# Fitting a minibinder to a long target helix

A lone phenylalanine sits amid a stripe of leucines and isoleucines on the target helix, with charged side chains along the edges. The target is a helix-turn-helix type 11 domain-containing protein from unclassified Candidatus Tectomicrobia, and a 72-residue minibinder lays two helices against it.

Target sequence: MSTLAKARELLSEFDSQISSCMRELGSLRSQRGEIAKLVKRMGAGGGSANAKPGRRGRRGKRTNWGQVLAAMGKTFSLGELAKASGKSKLTVSQAVQKMKKDKKIAASGKRGVYKKV

Starting binder: PSREELMERIVRDIRRDFDDLVRLRRMLAEIEENMPATEAAQRRREDAAAFVARALESVRDRLRELIRMAEQ

Co-folded model of the target and the binder:
Amino acid sequence: MSTLAKARELLSEFDSQISSCMRELGSLRSQRGEIAKLVKRMGAGGGSANAKPGRRGRRGKRTNWGQVLAAMGKTFSLGELAKASGKSKLTVSQAVQKMKKDKKIAASGKRGVYKKV
Amino acid sequence: PSREELMERIVRDIRRDFDDLVRLRRMLAEIEENMPATEAAQRRREDAAAFVARALESVRDRLRELIRMAEQ
Repeated sequence: MSTLAKARELLSEFDSQISSCMRELGSLRSQRGEIAKLVKRMGAGGGSANAKPGRRGRRGKRTNWGQVLAAMGKTFSLGELAKASGKSKLTVSQAVQKMKKDKKIAASGKRGVYKKV
Repeated sequence: PSREELMERIVRDIRRDFDDLVRLRRMLAEIEENMPATEAAQRRREDAAAFVARALESVRDRLRELIRMAEQ
């Protein structure tokens, strides 16, 4: 069997494995949707009128990532963002993924280091 | 090295990279099996699965490009 014929067979095998992975991802998303509904019902029943009092007792606990980015240099790490925002590394990692998707920052080529776009 | 030999090396490397990602997927599934059913843990499962999916697609796309080049 030629190398090209072998490569085409491998492509079919790869597509099958990827399809399996995509089905798993869909199932995981459905499961999280159910958990989110449960959390929402518990939060709504928990009297969420008590806003988390950050530094100022404000209702919103939303981080202004634009302001945080403005305080950063041209390049920065997840650790620097966590320190500047006062948020956990997980929260910062999620915010970084969103800012990358929105094309506000980009990976610098070093692990965990980003640059402003 | 002949064109055919070079192509065989590239296909072998692509297969190895793909198999490594399949192994990573299995390892992650085993670790995540013991995680609690919280929204945070489920989000981590999703992020890991999405990362693996993107990496697998990238390796598959390398194979597609190789096939395209070989057909020129």

All structures and binding effects here are computed, not measured. Each variant modifies the parent, meaning the best binder so far, and its substitutions carry forward only if it becomes the new parent.

## 1. Positions 22, 45 and 71

Should a variant with alanine in place of Val22, tyrosine in place of Arg45 and methionine in place of Glu71 take priority? No, predicted binding falls sharply.

In the parent, Val22 grazes target Gln17, Arg45 rests on target Leu28, and Glu71 forms a salt bridge with target Arg8. The variant cannot be placed reliably, so its contacts offer no explanation.

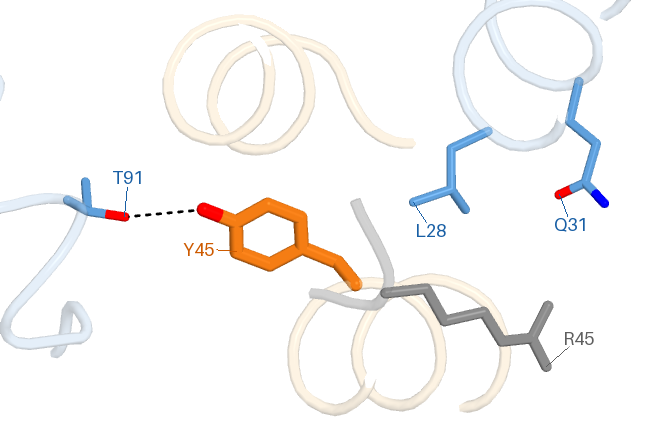
Tyrosine (orange) in place of Arg45 (gray), with target Leu28, Gln31 and Thr91 in blue. Here and below, any dashes link polar atoms that lie close in one sampled model; some don't hold up in repeat predictions, and the text doesn't count them.

## 2. Positions 8, 44 and 46

What should we expect from arginine in place of both Glu8 and Glu46, plus alanine in place of Arg44? Weaker binding, according to the prediction.

Glu46 pairs with target Arg32, whereas Arg46 brings a like charge beside it. Repulsion is a plausible cause, although position 8 also loses its hydrogen bond to target Thr3 and the binder shifts. Position 44 makes no lasting contact.

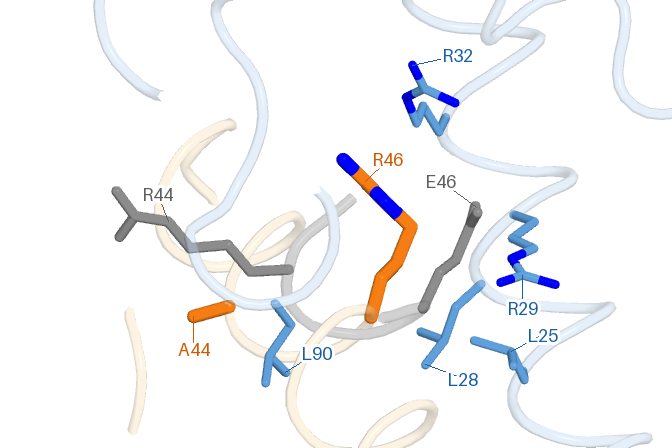
Arginine in place of Glu46 and alanine in place of Arg44, with target Leu28, Arg29 and Arg32.

## 3. Position 53

Would leucine in place of Ala53 make binding weaker or stronger? Stronger, the model predicts, and this variant becomes the parent.

Alanine, in the second helix, scarcely reaches target Cys21 and Met22. Leucine nestles against both and against target Ile18, probably filling spare room on the hydrophobic stripe. The binder also shifts, losing some contacts while bringing its Val11 onto target Thr3 and Ala7.

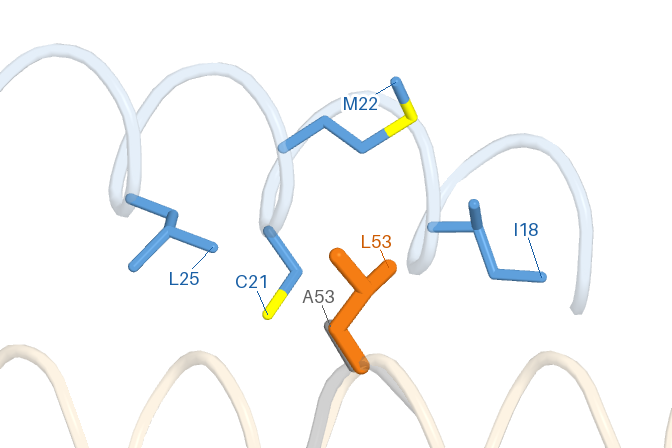
Leucine in place of Ala53, with target Ile18, Cys21, Met22 and Leu25.

## 4. Position 7

Does glutamate in place of Met7 improve the fit? No, predicted binding is essentially unchanged.

Methionine lies against target Thr3 and Leu4, while glutamate only brushes Thr3. This packing at the end of the site seems to contribute little.

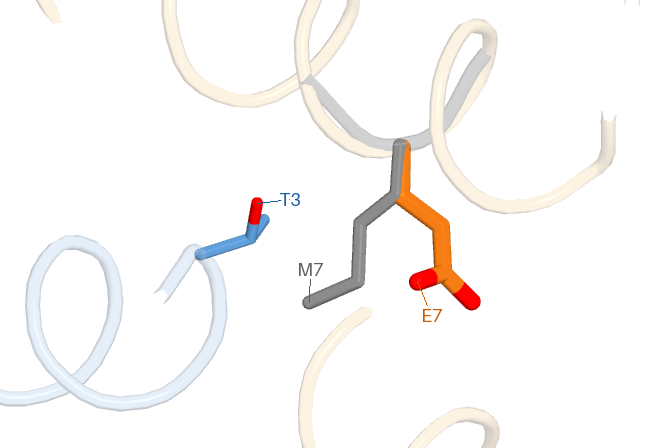
Glutamate in place of Met7, with target Thr3.

## 5. Positions 11, 42 and 67

Is there reason to prioritize isoleucine in place of Val11, serine in place of Gln42 and lysine in place of Ile67? Not particularly, as computed binding stays level.

Ile11 extends to target Lys6, but Ser42 loses hydrogen bonds to target Gln31 and the Leu28 backbone, and Lys67 puts positive charge near target Arg8. New links may compensate: binder Arg45 hydrogen-bonds to target Gln31, and binder Glu46 pairs with target Arg29.

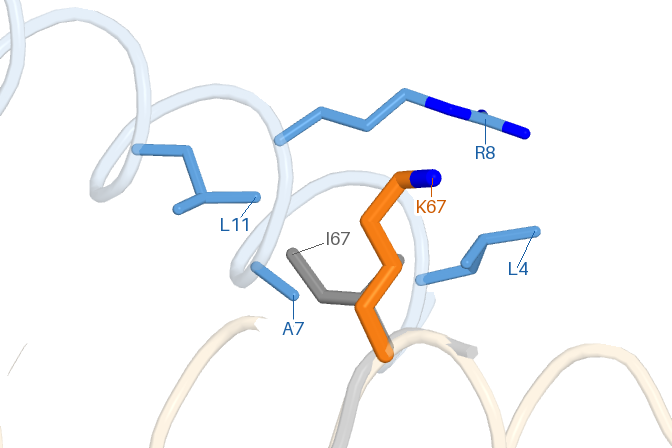
Lysine in place of Ile67, with target Leu4, Ala7, Arg8 and Leu11.

## 6. Positions 50, 67 and 71

What would tyrosine in place of Ala50, histidine in place of Ile67 and aspartate in place of Glu71 do to binding? The model expects little or nothing.

Tyrosine touches target Leu25 as alanine does, and histidine keeps most of isoleucine's partners. The shorter Asp71 loses the salt bridge to target Arg8, suggesting that this pair is dispensable here.

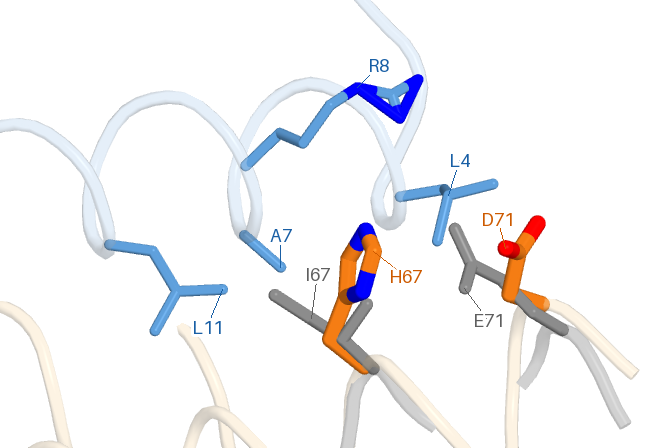
Histidine in place of Ile67 and aspartate in place of Glu71, with target Leu4, Ala7, Arg8 and Leu11.

## 7. Position 67

Is binding weaker or stronger with threonine in place of Ile67? Probably neither, since the predictions are roughly equal.

The smaller, more polar threonine keeps target Leu4 but lets go of target Ala7, Arg8 and Leu11. A well-packed residue is not necessarily an essential one.

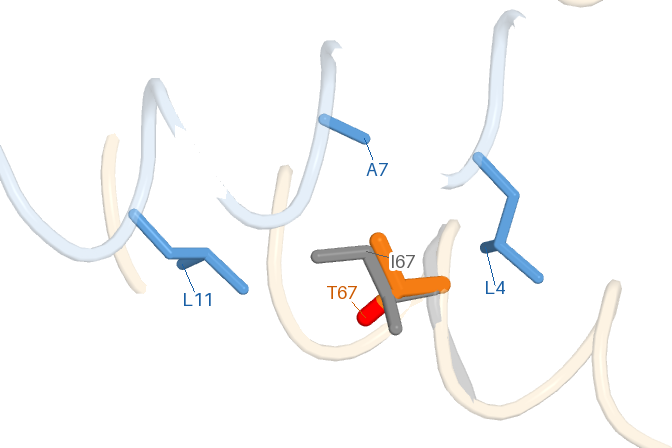
Threonine in place of Ile67, with target Leu4, Ala7 and Leu11.

## 8. Positions 44, 51 and 59

Do histidine in place of Arg44, tyrosine in place of Phe51 and leucine in place of Val59 improve complementarity? No, modelled binding holds steady.

Positions 44 and 51 stay off the interface. Leu59 meets target Phe14 as valine does, apparently an even hydrophobic exchange.

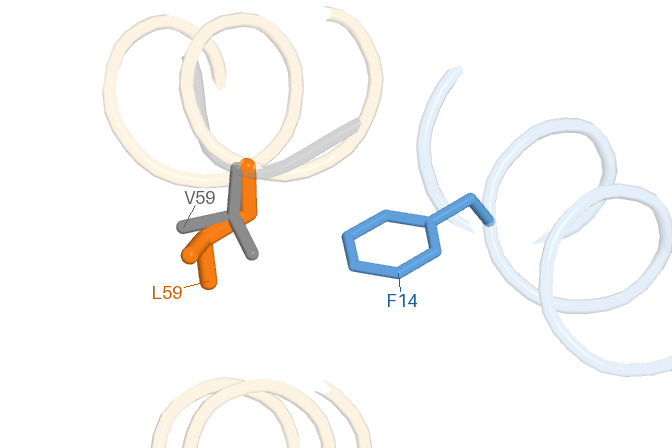
Leucine in place of Val59, with target Phe14.

## 9. Positions 18, 28 and 56

Should we favor methionine in place of Phe18, with isoleucine in place of the binder's Leu28 and Leu56? No, predicted binding drops.

Phe18 spans target Leu10, Glu13, Phe14 and Gln17, of which methionine keeps only Glu13 and Phe14. Position 56 also loses target Gln17, while binder position 28 has no regular partner. Thinner packing at the center of the site is a likely cause.

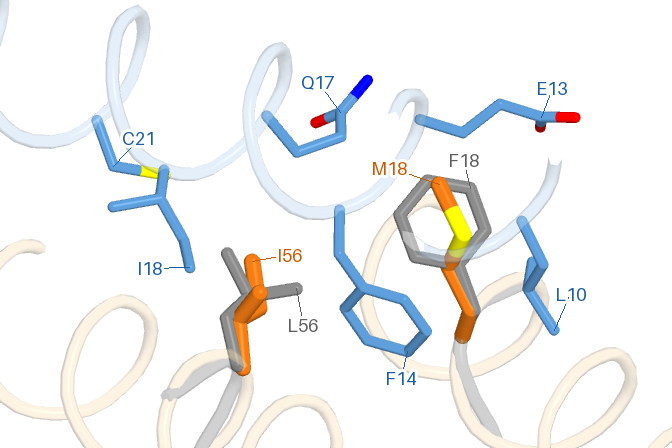
Methionine in place of Phe18 and isoleucine in place of Leu56, with target Leu10, Glu13, Phe14, Gln17 and Ile18.

## 10. Positions 18, 42 and 45

How would leucine in place of Phe18, aspartate in place of Gln42 and histidine in place of Arg45 affect binding? They are expected to weaken it.

Leu18 misses target Gln17, Asp42 disengages entirely, and the binder shifts, though His45 gains a hydrogen bond to target Glu24. Variant 5 tolerates losing Gln42's hydrogen bonds, so the missing aromatic ring is a reasonable suspect, but its effect is not isolated.

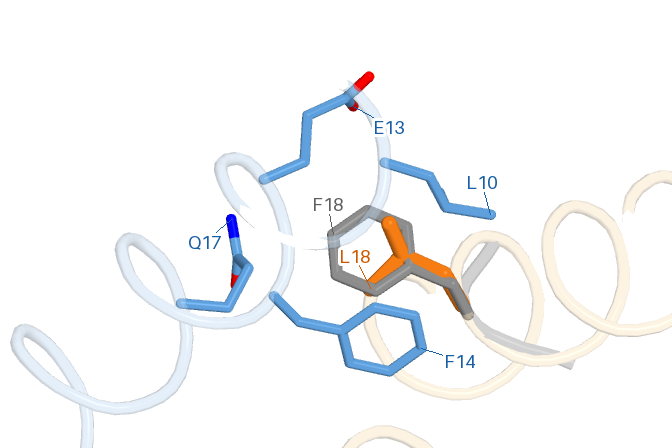
Leucine in place of Phe18, with target Leu10, Glu13, Phe14 and Gln17.

## 11. Positions 39, 44 and 66

Would leucine in place of Glu39, glutamate in place of Arg44 and phenylalanine in place of Leu66 loosen or tighten binding? Tighten it, by prediction, and all three pass into the new parent.

As the binder shifts, position 39 trades target Arg32 for Ile35, a natural partner for leucine. Phe66 reaches target Ala7, where Leu66 has no lasting contact, and position 44 remains unengaged. Hydrophobic packing at both ends may explain the gain, though no substitution can claim it alone.

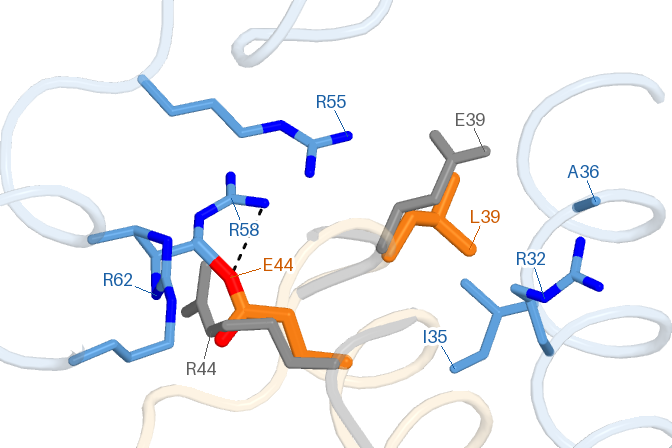
Leucine in place of Glu39 and glutamate in place of Arg44, with target residues including Arg32, Ile35 and Ala36.

## 12. Positions 24, 45 and 66

Does the fit improve with isoleucine in place of Leu24, histidine in place of Arg45 and tryptophan in place of Phe66? No, computed binding worsens.

Tryptophan touches target Thr3 and Leu4 as well as Ala7, His45 still meets target Leu28, and position 24 stays clear. The binder moves, however, pulling its Ala49 off target Leu25 and its Val52 off target Cys21. The larger ring may gain local contact at the center's expense.

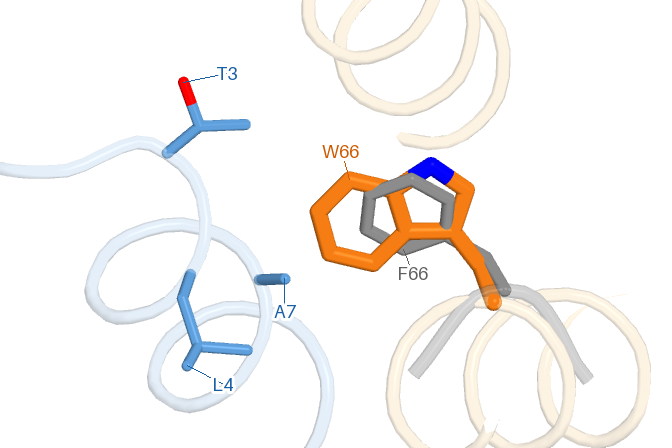
Tryptophan in place of Phe66, with target Thr3, Leu4 and Ala7.

## 13. Positions 12, 20 and 31

Do alanine in place of Arg12, glycine in place of Asp20 and arginine in place of Ile31 deserve priority? Not especially, as predicted binding is similar.

The binder shifts, but none of these first-helix positions consistently touches the target before or after.

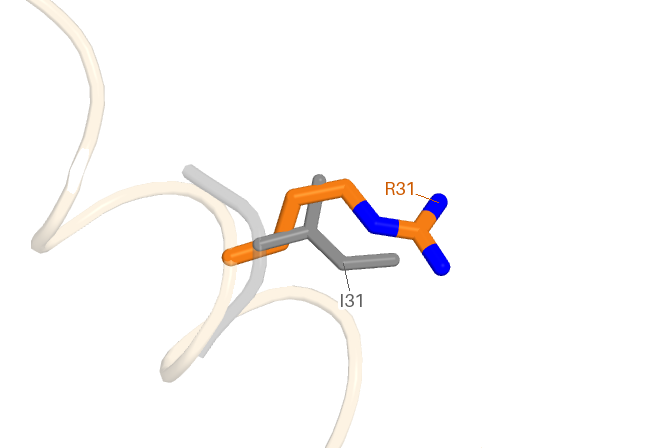
Arginine in place of Ile31, with no target residue near enough to draw.

## 14. Position 29

What might glycine in place of Ala29 do to binding? Probably nothing, the model suggests.

Neither residue engages the target. Glycine tends to destabilize helices, but no such cost shows in this prediction.

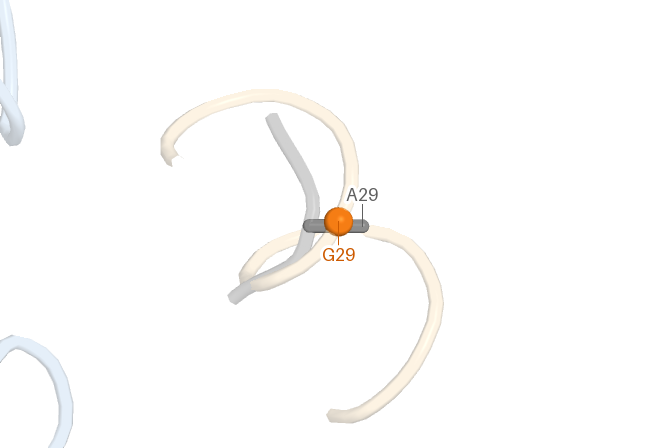
Glycine in place of Ala29, with no target residue nearby.

## 15. Position 65

Would alanine in place of Glu65 give a weaker or stronger binder? Neither, as computed binding is about equal.

The glutamate has no stable partner on the target, so removing its charge breaks no lasting link there.

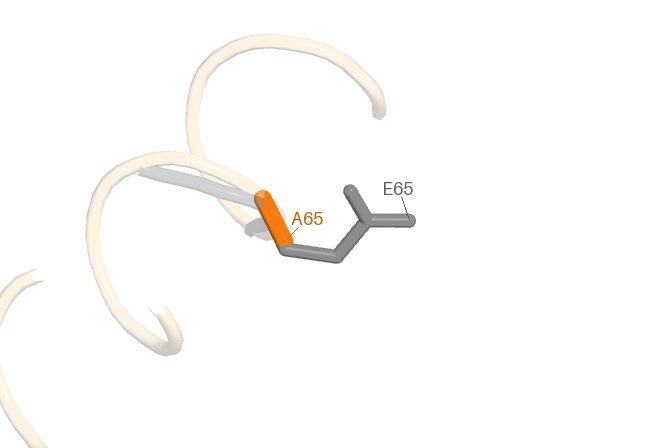
Alanine in place of Glu65, with the target too distant to show.

## 16. Position 21

Does isoleucine in place of Leu21 make a better match to the target? No, predicted binding hardly moves.

The side chain changes its branching but stays hydrophobic and outside the interface.

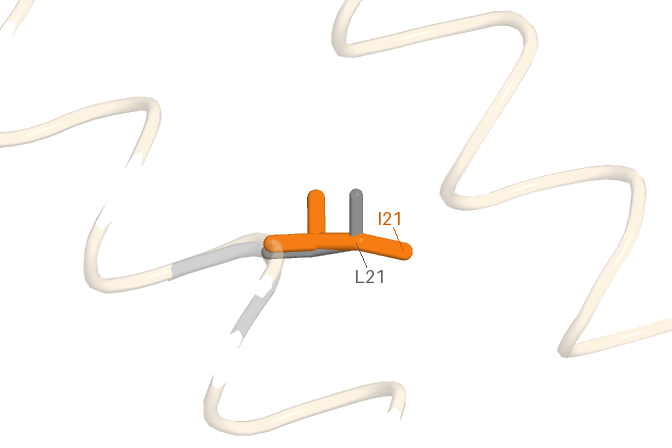
Isoleucine in place of Leu21, with no target residue in range.

## 17. Positions 15, 63 and 71

Should we prioritize phenylalanine in place of Arg15, isoleucine in place of Leu63 and glycine in place of Glu71? No, predicted binding falls steeply.

The substitutions remove the charges that pair Arg15 with target Glu13 and Glu71 with target Arg8. They also reshape position 63, which in the parent sits among target Ala7, Leu10, Leu11 and Phe14. No trustworthy bound arrangement emerges, so the cause remains uncertain.

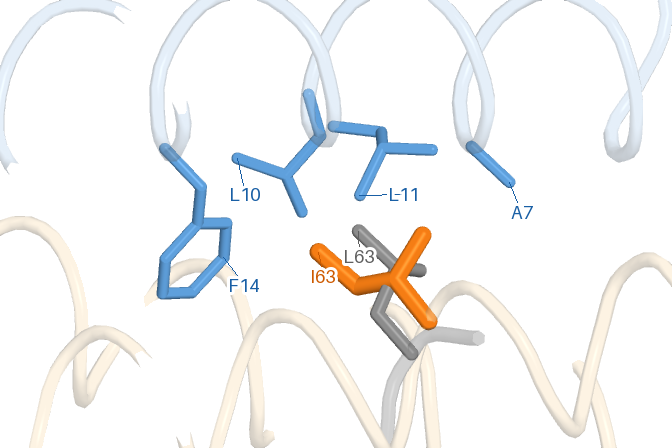
Isoleucine in place of Leu63, overlaid on the parent's pose with target Ala7, Leu10, Leu11 and Phe14.

## What this target wants

The best design is variant 11, predicted to bind far better than the start. It carries leucine in place of both Glu39 and Ala53, glutamate in place of Arg44 and phenylalanine in place of Leu66.

Final binder: PSREELMERIVRDIRRDFDDLVRLRRMLAEIEENMPATLAAQREREDAAAFVLRALESVRDRLREFIRMAEQ

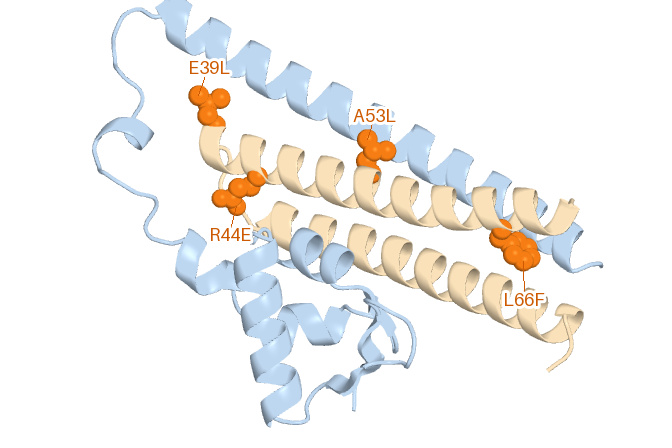
The final complex, with the target pale blue, the binder pale orange and the side chains that differ from the start as orange spheres.

The predictions favor hydrophobic cover along the target helix. Binder Ile14, Phe18, Leu56, Val59 and Leu63 surround target Phe14. Leucine at 53, against target Ile18, Cys21 and Met22, is the only gain traced to a single substitution. Leu39 and Phe66 add hydrophobic contact at either end and are favored as a group with Glu44.

Along the edges, the favored design pairs opposite charges: binder Arg15, Arg25 and Arg60 meet target Glu13, Glu24 and Asp15, while binder Glu46 meets target Arg32. Binder positions 7 and 67 accept polar replacements, and variants confined to positions off the interface change little.

The warnings come from combined substitutions and are less certain. The predictions argue against a positive charge at 46, a nonaromatic residue at 18, tryptophan at 66, replacing Arg45, and changing Arg15, Leu63 and Glu71 together. Both of the steepest predicted losses remove the negative charge at 71, so an acidic side chain is the cautious choice there.